The surface this binder covers belongs to a STAS/SEC14 domain-containing protein from an unclassified Sphingomonas. It combines loops and helices, with exposed hydrophobic side chains among polar and charged ones. Everything here, structures and outcomes alike, comes from computation rather than measurement.

The target sequence is: MTANAHFSITIDPALHLMSIRMGGFFSEADVAGFDALLRDKVKTLTCGPNEHVTLVDVSDMKIQLQDIVQMFAKIVSTPRHRSRRLAFVTGSSLARMQTRRLTDRPDVEFFTDPDAAKAWLFD

The starting binder, a 78-residue minibinder, is: NDIKELEKFLDKLPDEDWDKFMDLYAKYEQAKAEGGVSSLSPEELKKYQKIYEELRKKYPKLEDFKIFRAIYEFFIKQ

Predicted complex (target, then binder):
């Protein structure tokens, strides 16, 4: 696992699926870069804002400073990005706790197994 | 185990104190990755020493956890 921030966002248009992988320690600039990529990828969705599903693999994320967490929380709460279901795949127990505090919406679930996350998203 | 008991304890903290612990832990992990405590300015080191002492005084049971003792060794015992 690398300590440097890394992220990717891919769209599967046939499945209406957005797949996000994130890892490392994020700076403010890294979050801004992630947000910019997210905005660009959302434009390629061919469905309405609440019609896609999103898988976010954060298993390689380190514990972030709270200022950074607040920036991510704003991104997660953006209505235009809202998916029908949002699944987080989490790593360490502390990272899981930090991730759970990003949102309290009922269409969000947390997993340690990526296969279980995918099954839930398409159930 | 020690991590699961720490999770239970942290989950009961007020949000402000939970945030302080997570900042303390995040900085500890980042500074370790960047070459140790010497990667911190004197001002940064003083800031995190103060956060550590505040949490220790308010929540003495944190000293039962290996992670919290490792943070002590990193920021305080220098």
């Amino acid at each position: 696992m690398t300590a440097n921030a890394h992220f990717s966002i891919t769209i599967d248009p046939a499945l209406h699926l957005m797949s996000i992988r994130m890892g490392g320690f994020f700076s403010e600039a890294d979050v801004a870069g992630f947000d910019a990529l997210l905005r660009d990828k959302v434009k390629t969705l061919t469905c309405g804002p609440n019609e896609h599903v999103t898988l976010v693999d954060v298993s390689d994320m380190k514990i972030q400073l709270q200022d950074i967490v607040q920036m991510f929380a704003k991104i997660v709460s953006t209505p235009r990005h809202r998916s029908r279901r949002l699944a987080f795949v989490t790593g360490s127990s502390l990272a899981r706790m930090q991730t759970r505090r990003l949102t309290d919406r009922p269409d969000v679930e947390f997993f340690t197994d990526p296969d279980a996350a995918k099954a839930w998203l398409f159930d | 185990n020690d991590i699961k008991e720490l999770e239970k304890f942290l989950d009961k903290l007020p949000d402000e104190d939970w945030d302080k612990f997570m900042d303390l832990y995040a900085k500890y992990e980042q500074a370790k990755a960047e070459g140790g405590v010497s990667s911190l300015s004197p001002e940064e080191l003083k800031k995190y020493q103060k956060i550590y002492e505040e949490l220790r005084k308010k929540y003495p049971k944190l000293e039962d956890f290996k992670i919290f003792r490792a943070i002590y060794e990193f920021f305080i015992k220098q």

The binder's second helix lies along the site. Its D15, W18 and D19 meet the target's R101, M97, Q98 and Q66. Its M22, D23, Y25 and A26 cover the target's I63 to Q66 and L94, and its E29 and Q30 reach the target's F25. From the first helix, E7 contacts the target's S93, R96 and M97.

Each variant is built on the best design so far, which we call the reference. Replacements are always in the binder.

We begin with K27R, which ranks level with the reference. Lysine and arginine both only graze the target's L65, so the exchange preserves the charge and adds little at the interface.

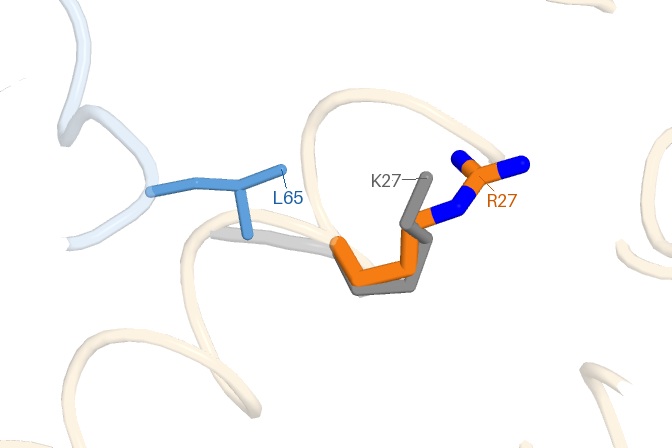
K27R beside the target's L65, with the old side chain gray, the new one orange and target residues blue. Dashes in these pictures mark polar contacts in a single prediction; a bond that most other predictions lack is treated as absent in the text.

For E7N/M22Y, the predicted effect is strongly negative. E7 has a hydrogen bond to the target's S93 and a salt bridge to R96, while M22 rests on I63 and L94. The variant cannot be placed reliably. A rigid ring may not fit where flexible methionine does, but we cannot separate the two replacements.

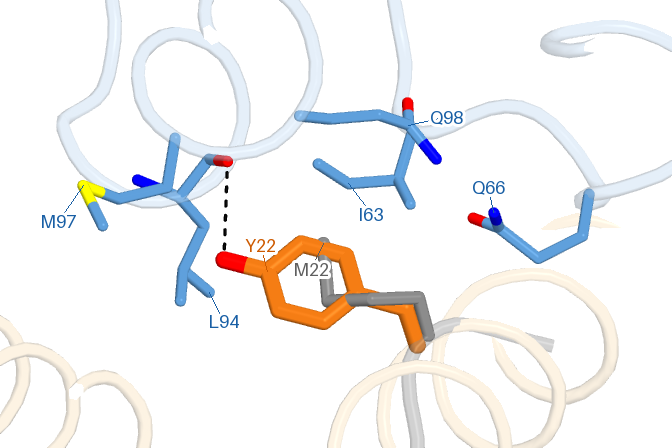
M22Y with the target's I63, Q66, L94, M97 and Q98.

Y25R/A26M is expected to be a much weaker binder. In the reference, Y25 covers the target's I63 and L94, and A26 sits against I63, Q64 and L65. No dependable complex emerges for the variant. Putting a charge on hydrophobic surface could be responsible, as could crowding at position 26.

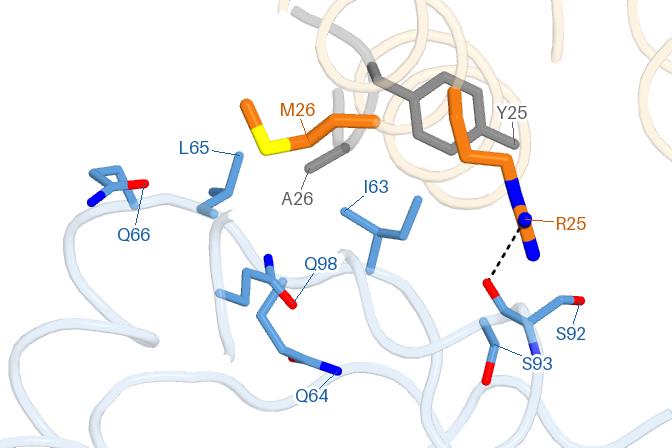
Y25R/A26M with the target's I63 to Q66, S92, S93 and Q98.

D15Q/D23S ranks far lower. The binder's salt bridge from position 15 to the target's R101 becomes a hydrogen bond, although the binder's D11 picks up a bridge to that arginine. At position 23, aspartate lies against the target's L65 and hydrogen-bonds to the backbone of Q66, whereas serine merely brushes L65. Either loss could contribute.

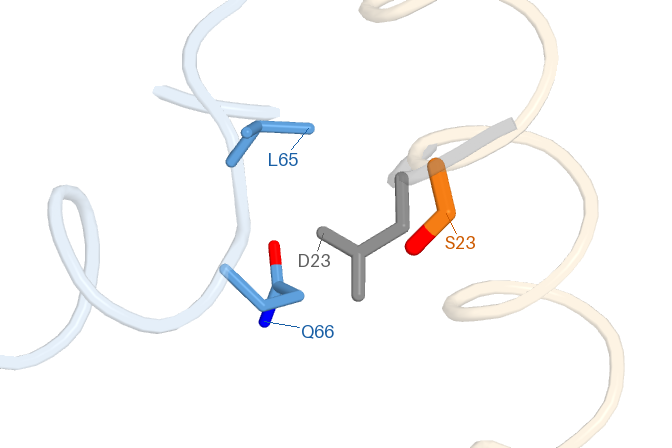
D23S with the target's L65 and Q66.

With E7Q alone, the predicted effect is neutral. Glutamine stays against the target's M97 but gives up the hydrogen bond to S93 and the salt bridge to R96. Those polar contacts look dispensable, perhaps because water can substitute for them.

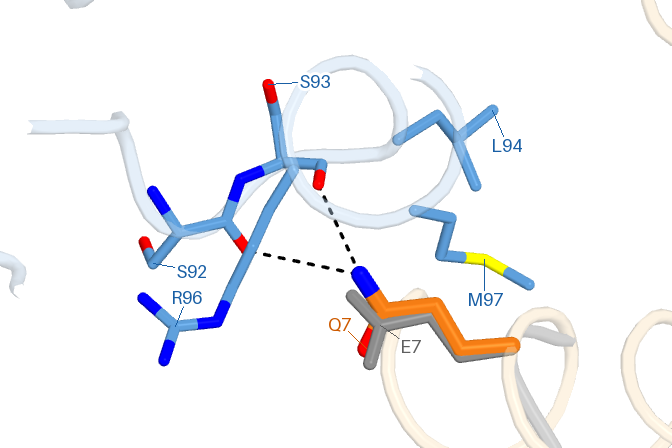
E7Q with the target's S92, S93, L94, R96 and M97.

Q30Y is expected to be a weaker binder. Tyrosine touches the target's F25 just as glutamine does, so the ring finds no additional partner. Farther along, the binder's M22 loses the target's L94.

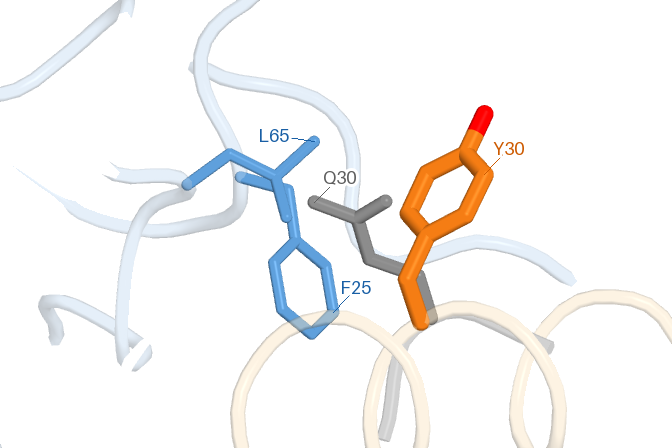
Q30Y with the target's F25 and L65.

Q30F ranks lower too. Phenylalanine keeps the contact with the target's F25, and the contacts do not explain the drop. Tyrosine's hydroxyl, at least, is unlikely to be the whole problem.

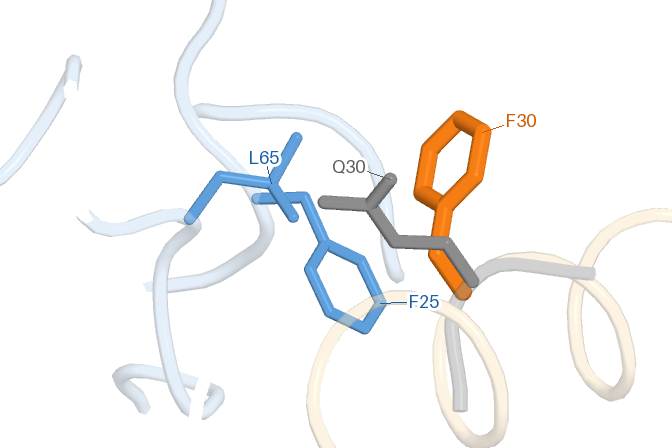
Q30F with the target's F25 and L65.

For Q30N, the predicted effect is negative. The shorter amide still reaches the target's F25, while the binder's M22 again leaves L94. With both rings and a shorter chain faring poorly, length and flexibility may matter here.

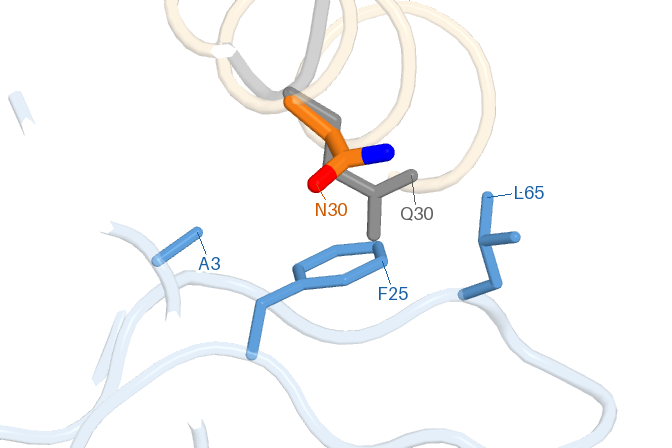
Q30N with the target's A3, F25 and L65.

D19T/A26Q ranks about the same as the reference, and is not kept. Threonine takes over aspartate's contact with the target's Q66. Glutamine retains alanine's three partners, the target's I63, Q64 and L65, and adds F25. Position 26 can evidently hold something larger, at least in this pairing.

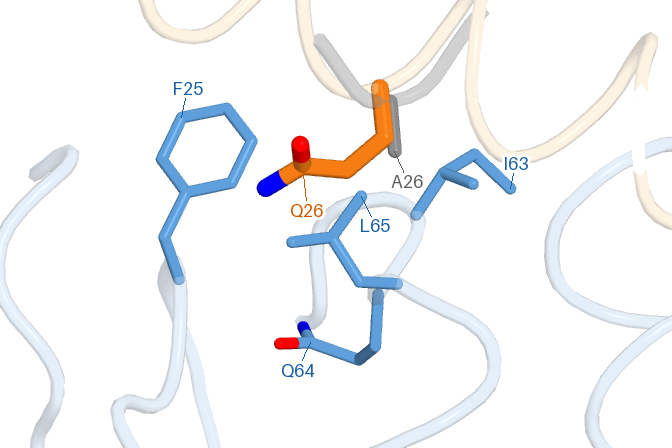
A26Q with the target's F25, I63, Q64 and L65.

D23A is expected to be a far weaker binder. Alanine's side chain cannot make aspartate's hydrogen bond to the backbone of the target's Q66, and the model no longer settles on a binding position. That one bond may anchor the helix.

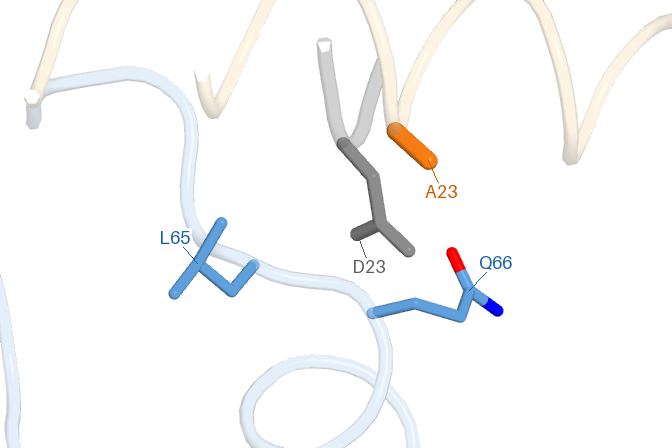
D23A with the target's L65 and Q66.

D23S on its own also has a large negative predicted effect. Serine barely reaches the target's L65 and Q66, and the backbone hydrogen bond is gone. A backbone group has little freedom to move toward its partner, so the hydroxyl probably falls short. This replacement could by itself account for the drop with D15Q/D23S.

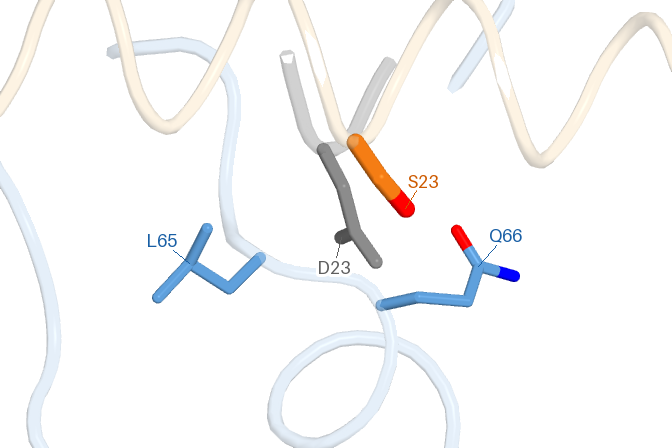
D23S with the target's L65 and Q66.

L10K/D19E leaves the ranking essentially unchanged. Lysine turns a glancing contact with the target's M97 into a closer one, but brings a positive charge near R101. Glutamate keeps the target's Q66 and adds a salt bridge to that same arginine. The two electrostatic effects may cancel.

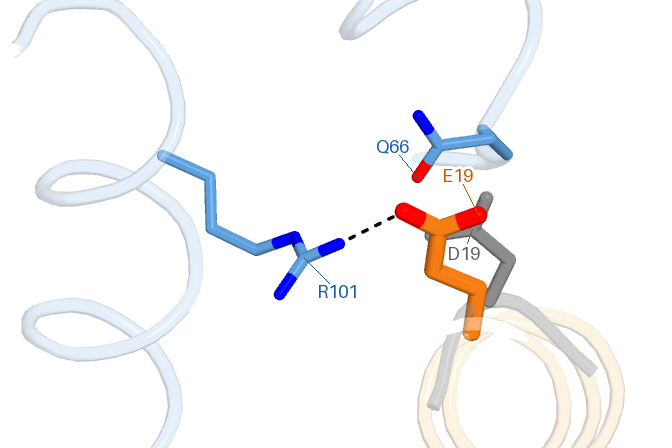
D19E with the target's Q66 and R101.

A26L/E29I ranks far below the reference. The original alanine fits against the target's I63 to L65 and the glutamate against F25, but the variant has no trustworthy placement. Since position 26 tolerates glutamine, size alone is a poor explanation. Leucine's branched shape or the change at position 29 could be the cause.

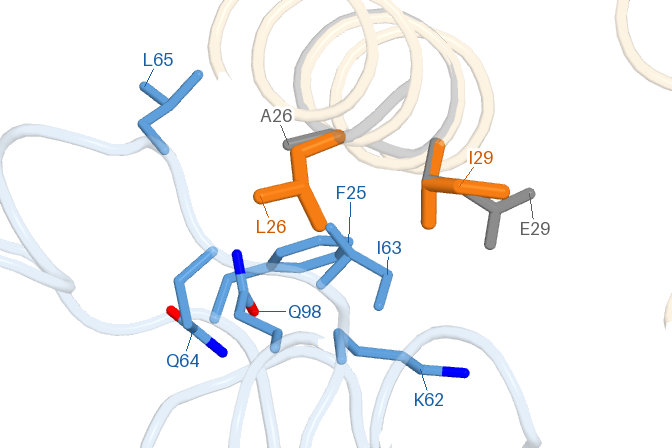
A26L/E29I laid onto the reference's pose, with the target's F25, K62 to L65, and Q98.

For D23S/Q30N, the predicted effect is again strongly negative, and each replacement is already unfavorable alone. Asparagine remains on the target's F25, but serine loses the backbone bond to Q66. The binder's D19 and A26 also slip off the target's Q66 and Q64, suggesting a looser hold on this stretch.

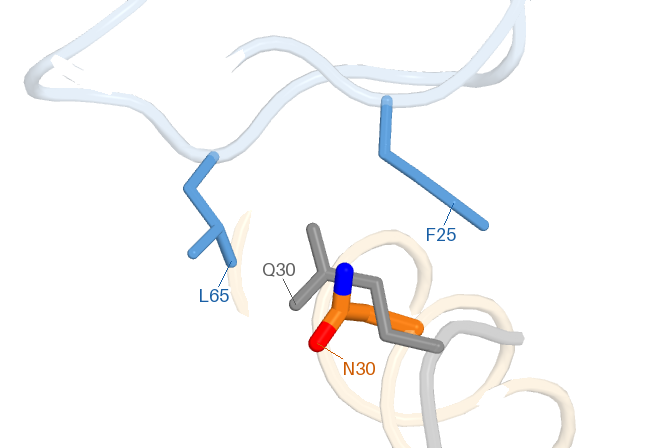
Q30N with the target's F25 and L65.

I3E is expected to be a stronger binder, and becomes the reference. Both side chains only skim the target's S93, though the binder's M22 gains a contact with Q98. The local contacts leave the gain unexplained. Glutamate may simply suit an exposed first helical turn, where negative charge is generally stabilizing.

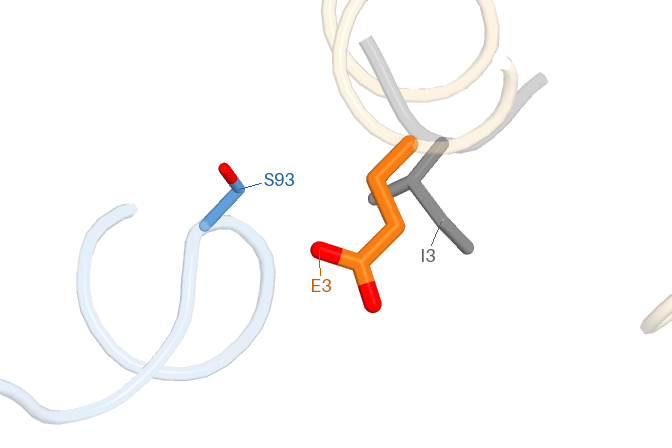
I3E beside the target's S93.

Added to that, W18Y/Q30M ranks higher, and both replacements are carried forward. Tyrosine keeps tryptophan's contacts with the target's M97 and R101 but releases Q98. The binder's L10 now packs against M97, and its D11 forms a salt bridge to R101, perhaps because the smaller ring lets the first helix approach. Methionine, flexible like glutamine but hydrophobic, reaches the target's L65 as well as F25. We cannot assign the gain to either replacement alone.

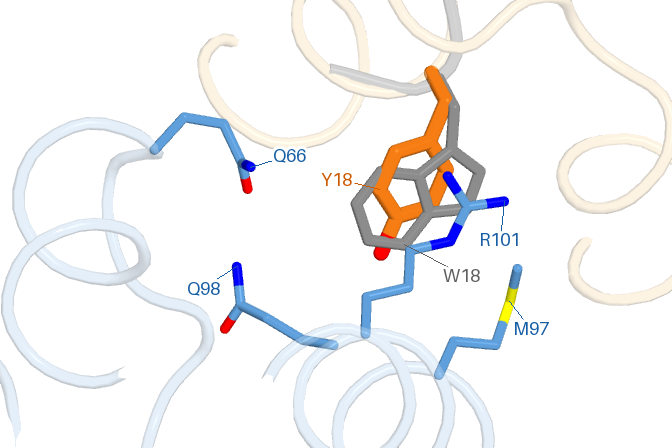
W18Y with the target's Q66, M97, Q98 and R101.

Against this new reference, D23S/E29G is expected to be a weaker binder. Serine again forfeits the bond to the target's Q66 backbone, and glycine all but loses the contact with F25. Glycine also tends to destabilize helices, so both replacements may carry a cost.

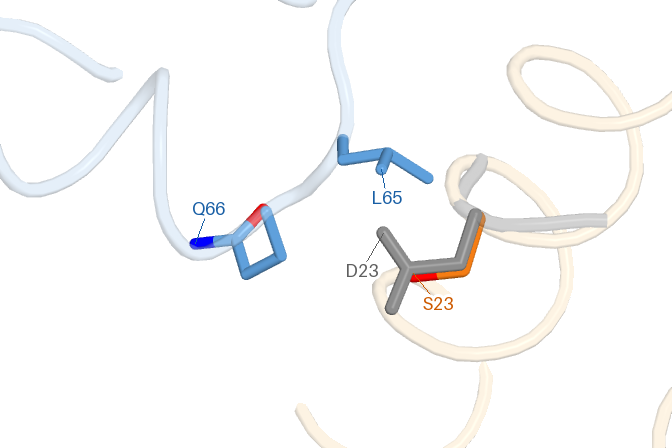
D23S with the target's L65 and Q66.

The predicted effect of E7A is positive, and it joins the reference. Alanine still lies against the target's S93 and M97, without glutamate's hydrogen bond or its salt bridge to R96. The binder's D11 gains a backbone hydrogen bond with the target's R101, and its M22 gains Q66 and M97. Dropping the polar contacts brings no gain in E7Q, on the earlier reference, so the benefit may come from a small, helix-favoring residue allowing a closer fit.

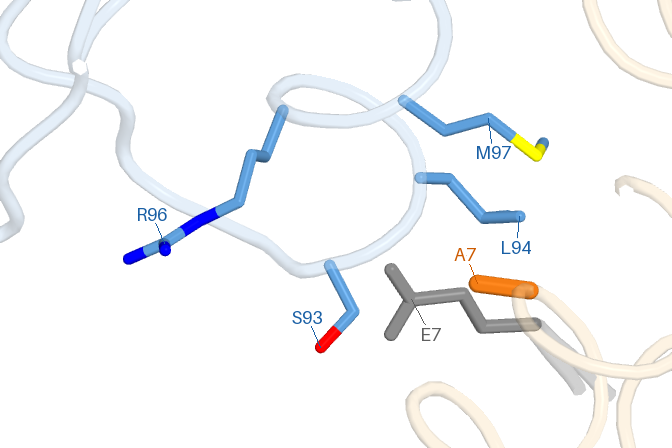
E7A with the target's S93, L94, R96 and M97.

M30E ranks lower, and methionine stays. Glutamate holds on to the target's F25 but loses L65, and a charge probably suits those two hydrophobic side chains poorly.

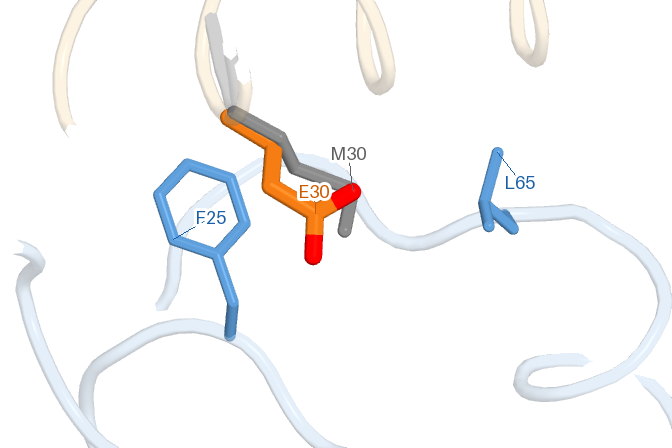
M30E with the target's F25 and L65.

The best design overall is therefore I3E/E7A/W18Y/Q30M, which ranks far higher than the start and has a confidently predicted interface. In this model, the binder's E3 now hydrogen-bonds to the target's S92 and to the backbone of S93 and L94.

Its sequence is: NDEKELAKFLDKLPDEDYDKFMDLYAKYEMAKAEGGVSSLSPEELKKYQKIYEELRKKYPKLEDFKIFRAIYEFFIKQ

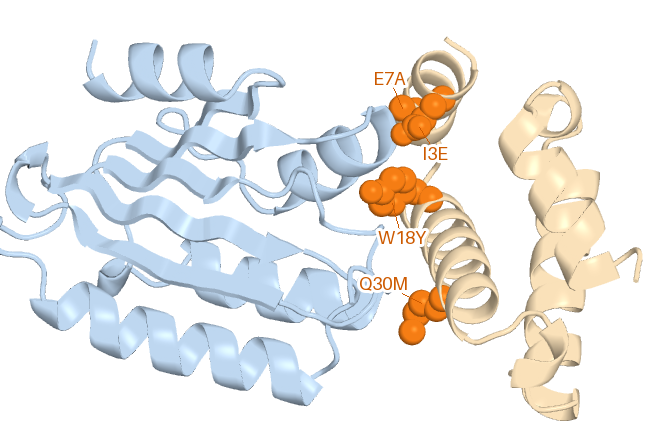
The final complex, with the target pale blue, the binder pale orange and the side chains that differ from the start as orange spheres.

So what does this target want from a binder? The predictions most clearly favor aspartate at binder position 23, bonded to the backbone of the target's Q66. Around it, the favored design covers the target's I63, L65 and L94 with M22, Y25 and A26, although none of these three is tested alone.

At one end, the predictions favor a long, flexible side chain at binder position 30, with methionine spanning the target's F25 and L65 and E29 alongside. At the other, they favor glutamate at 3 and alanine at 7, in a design where Y18 lies on the target's M97 and R101, and D11 and D15 pair with that arginine. Binder positions 10, 19 and 27 appear more forgiving.

The predictions argue against serine or alanine at 23, and against aromatic rings, asparagine or glutamate at 30. They also disfavor the paired replacements that put tyrosine at 22, arginine at 25 with methionine at 26, or leucine at 26 with isoleucine at 29.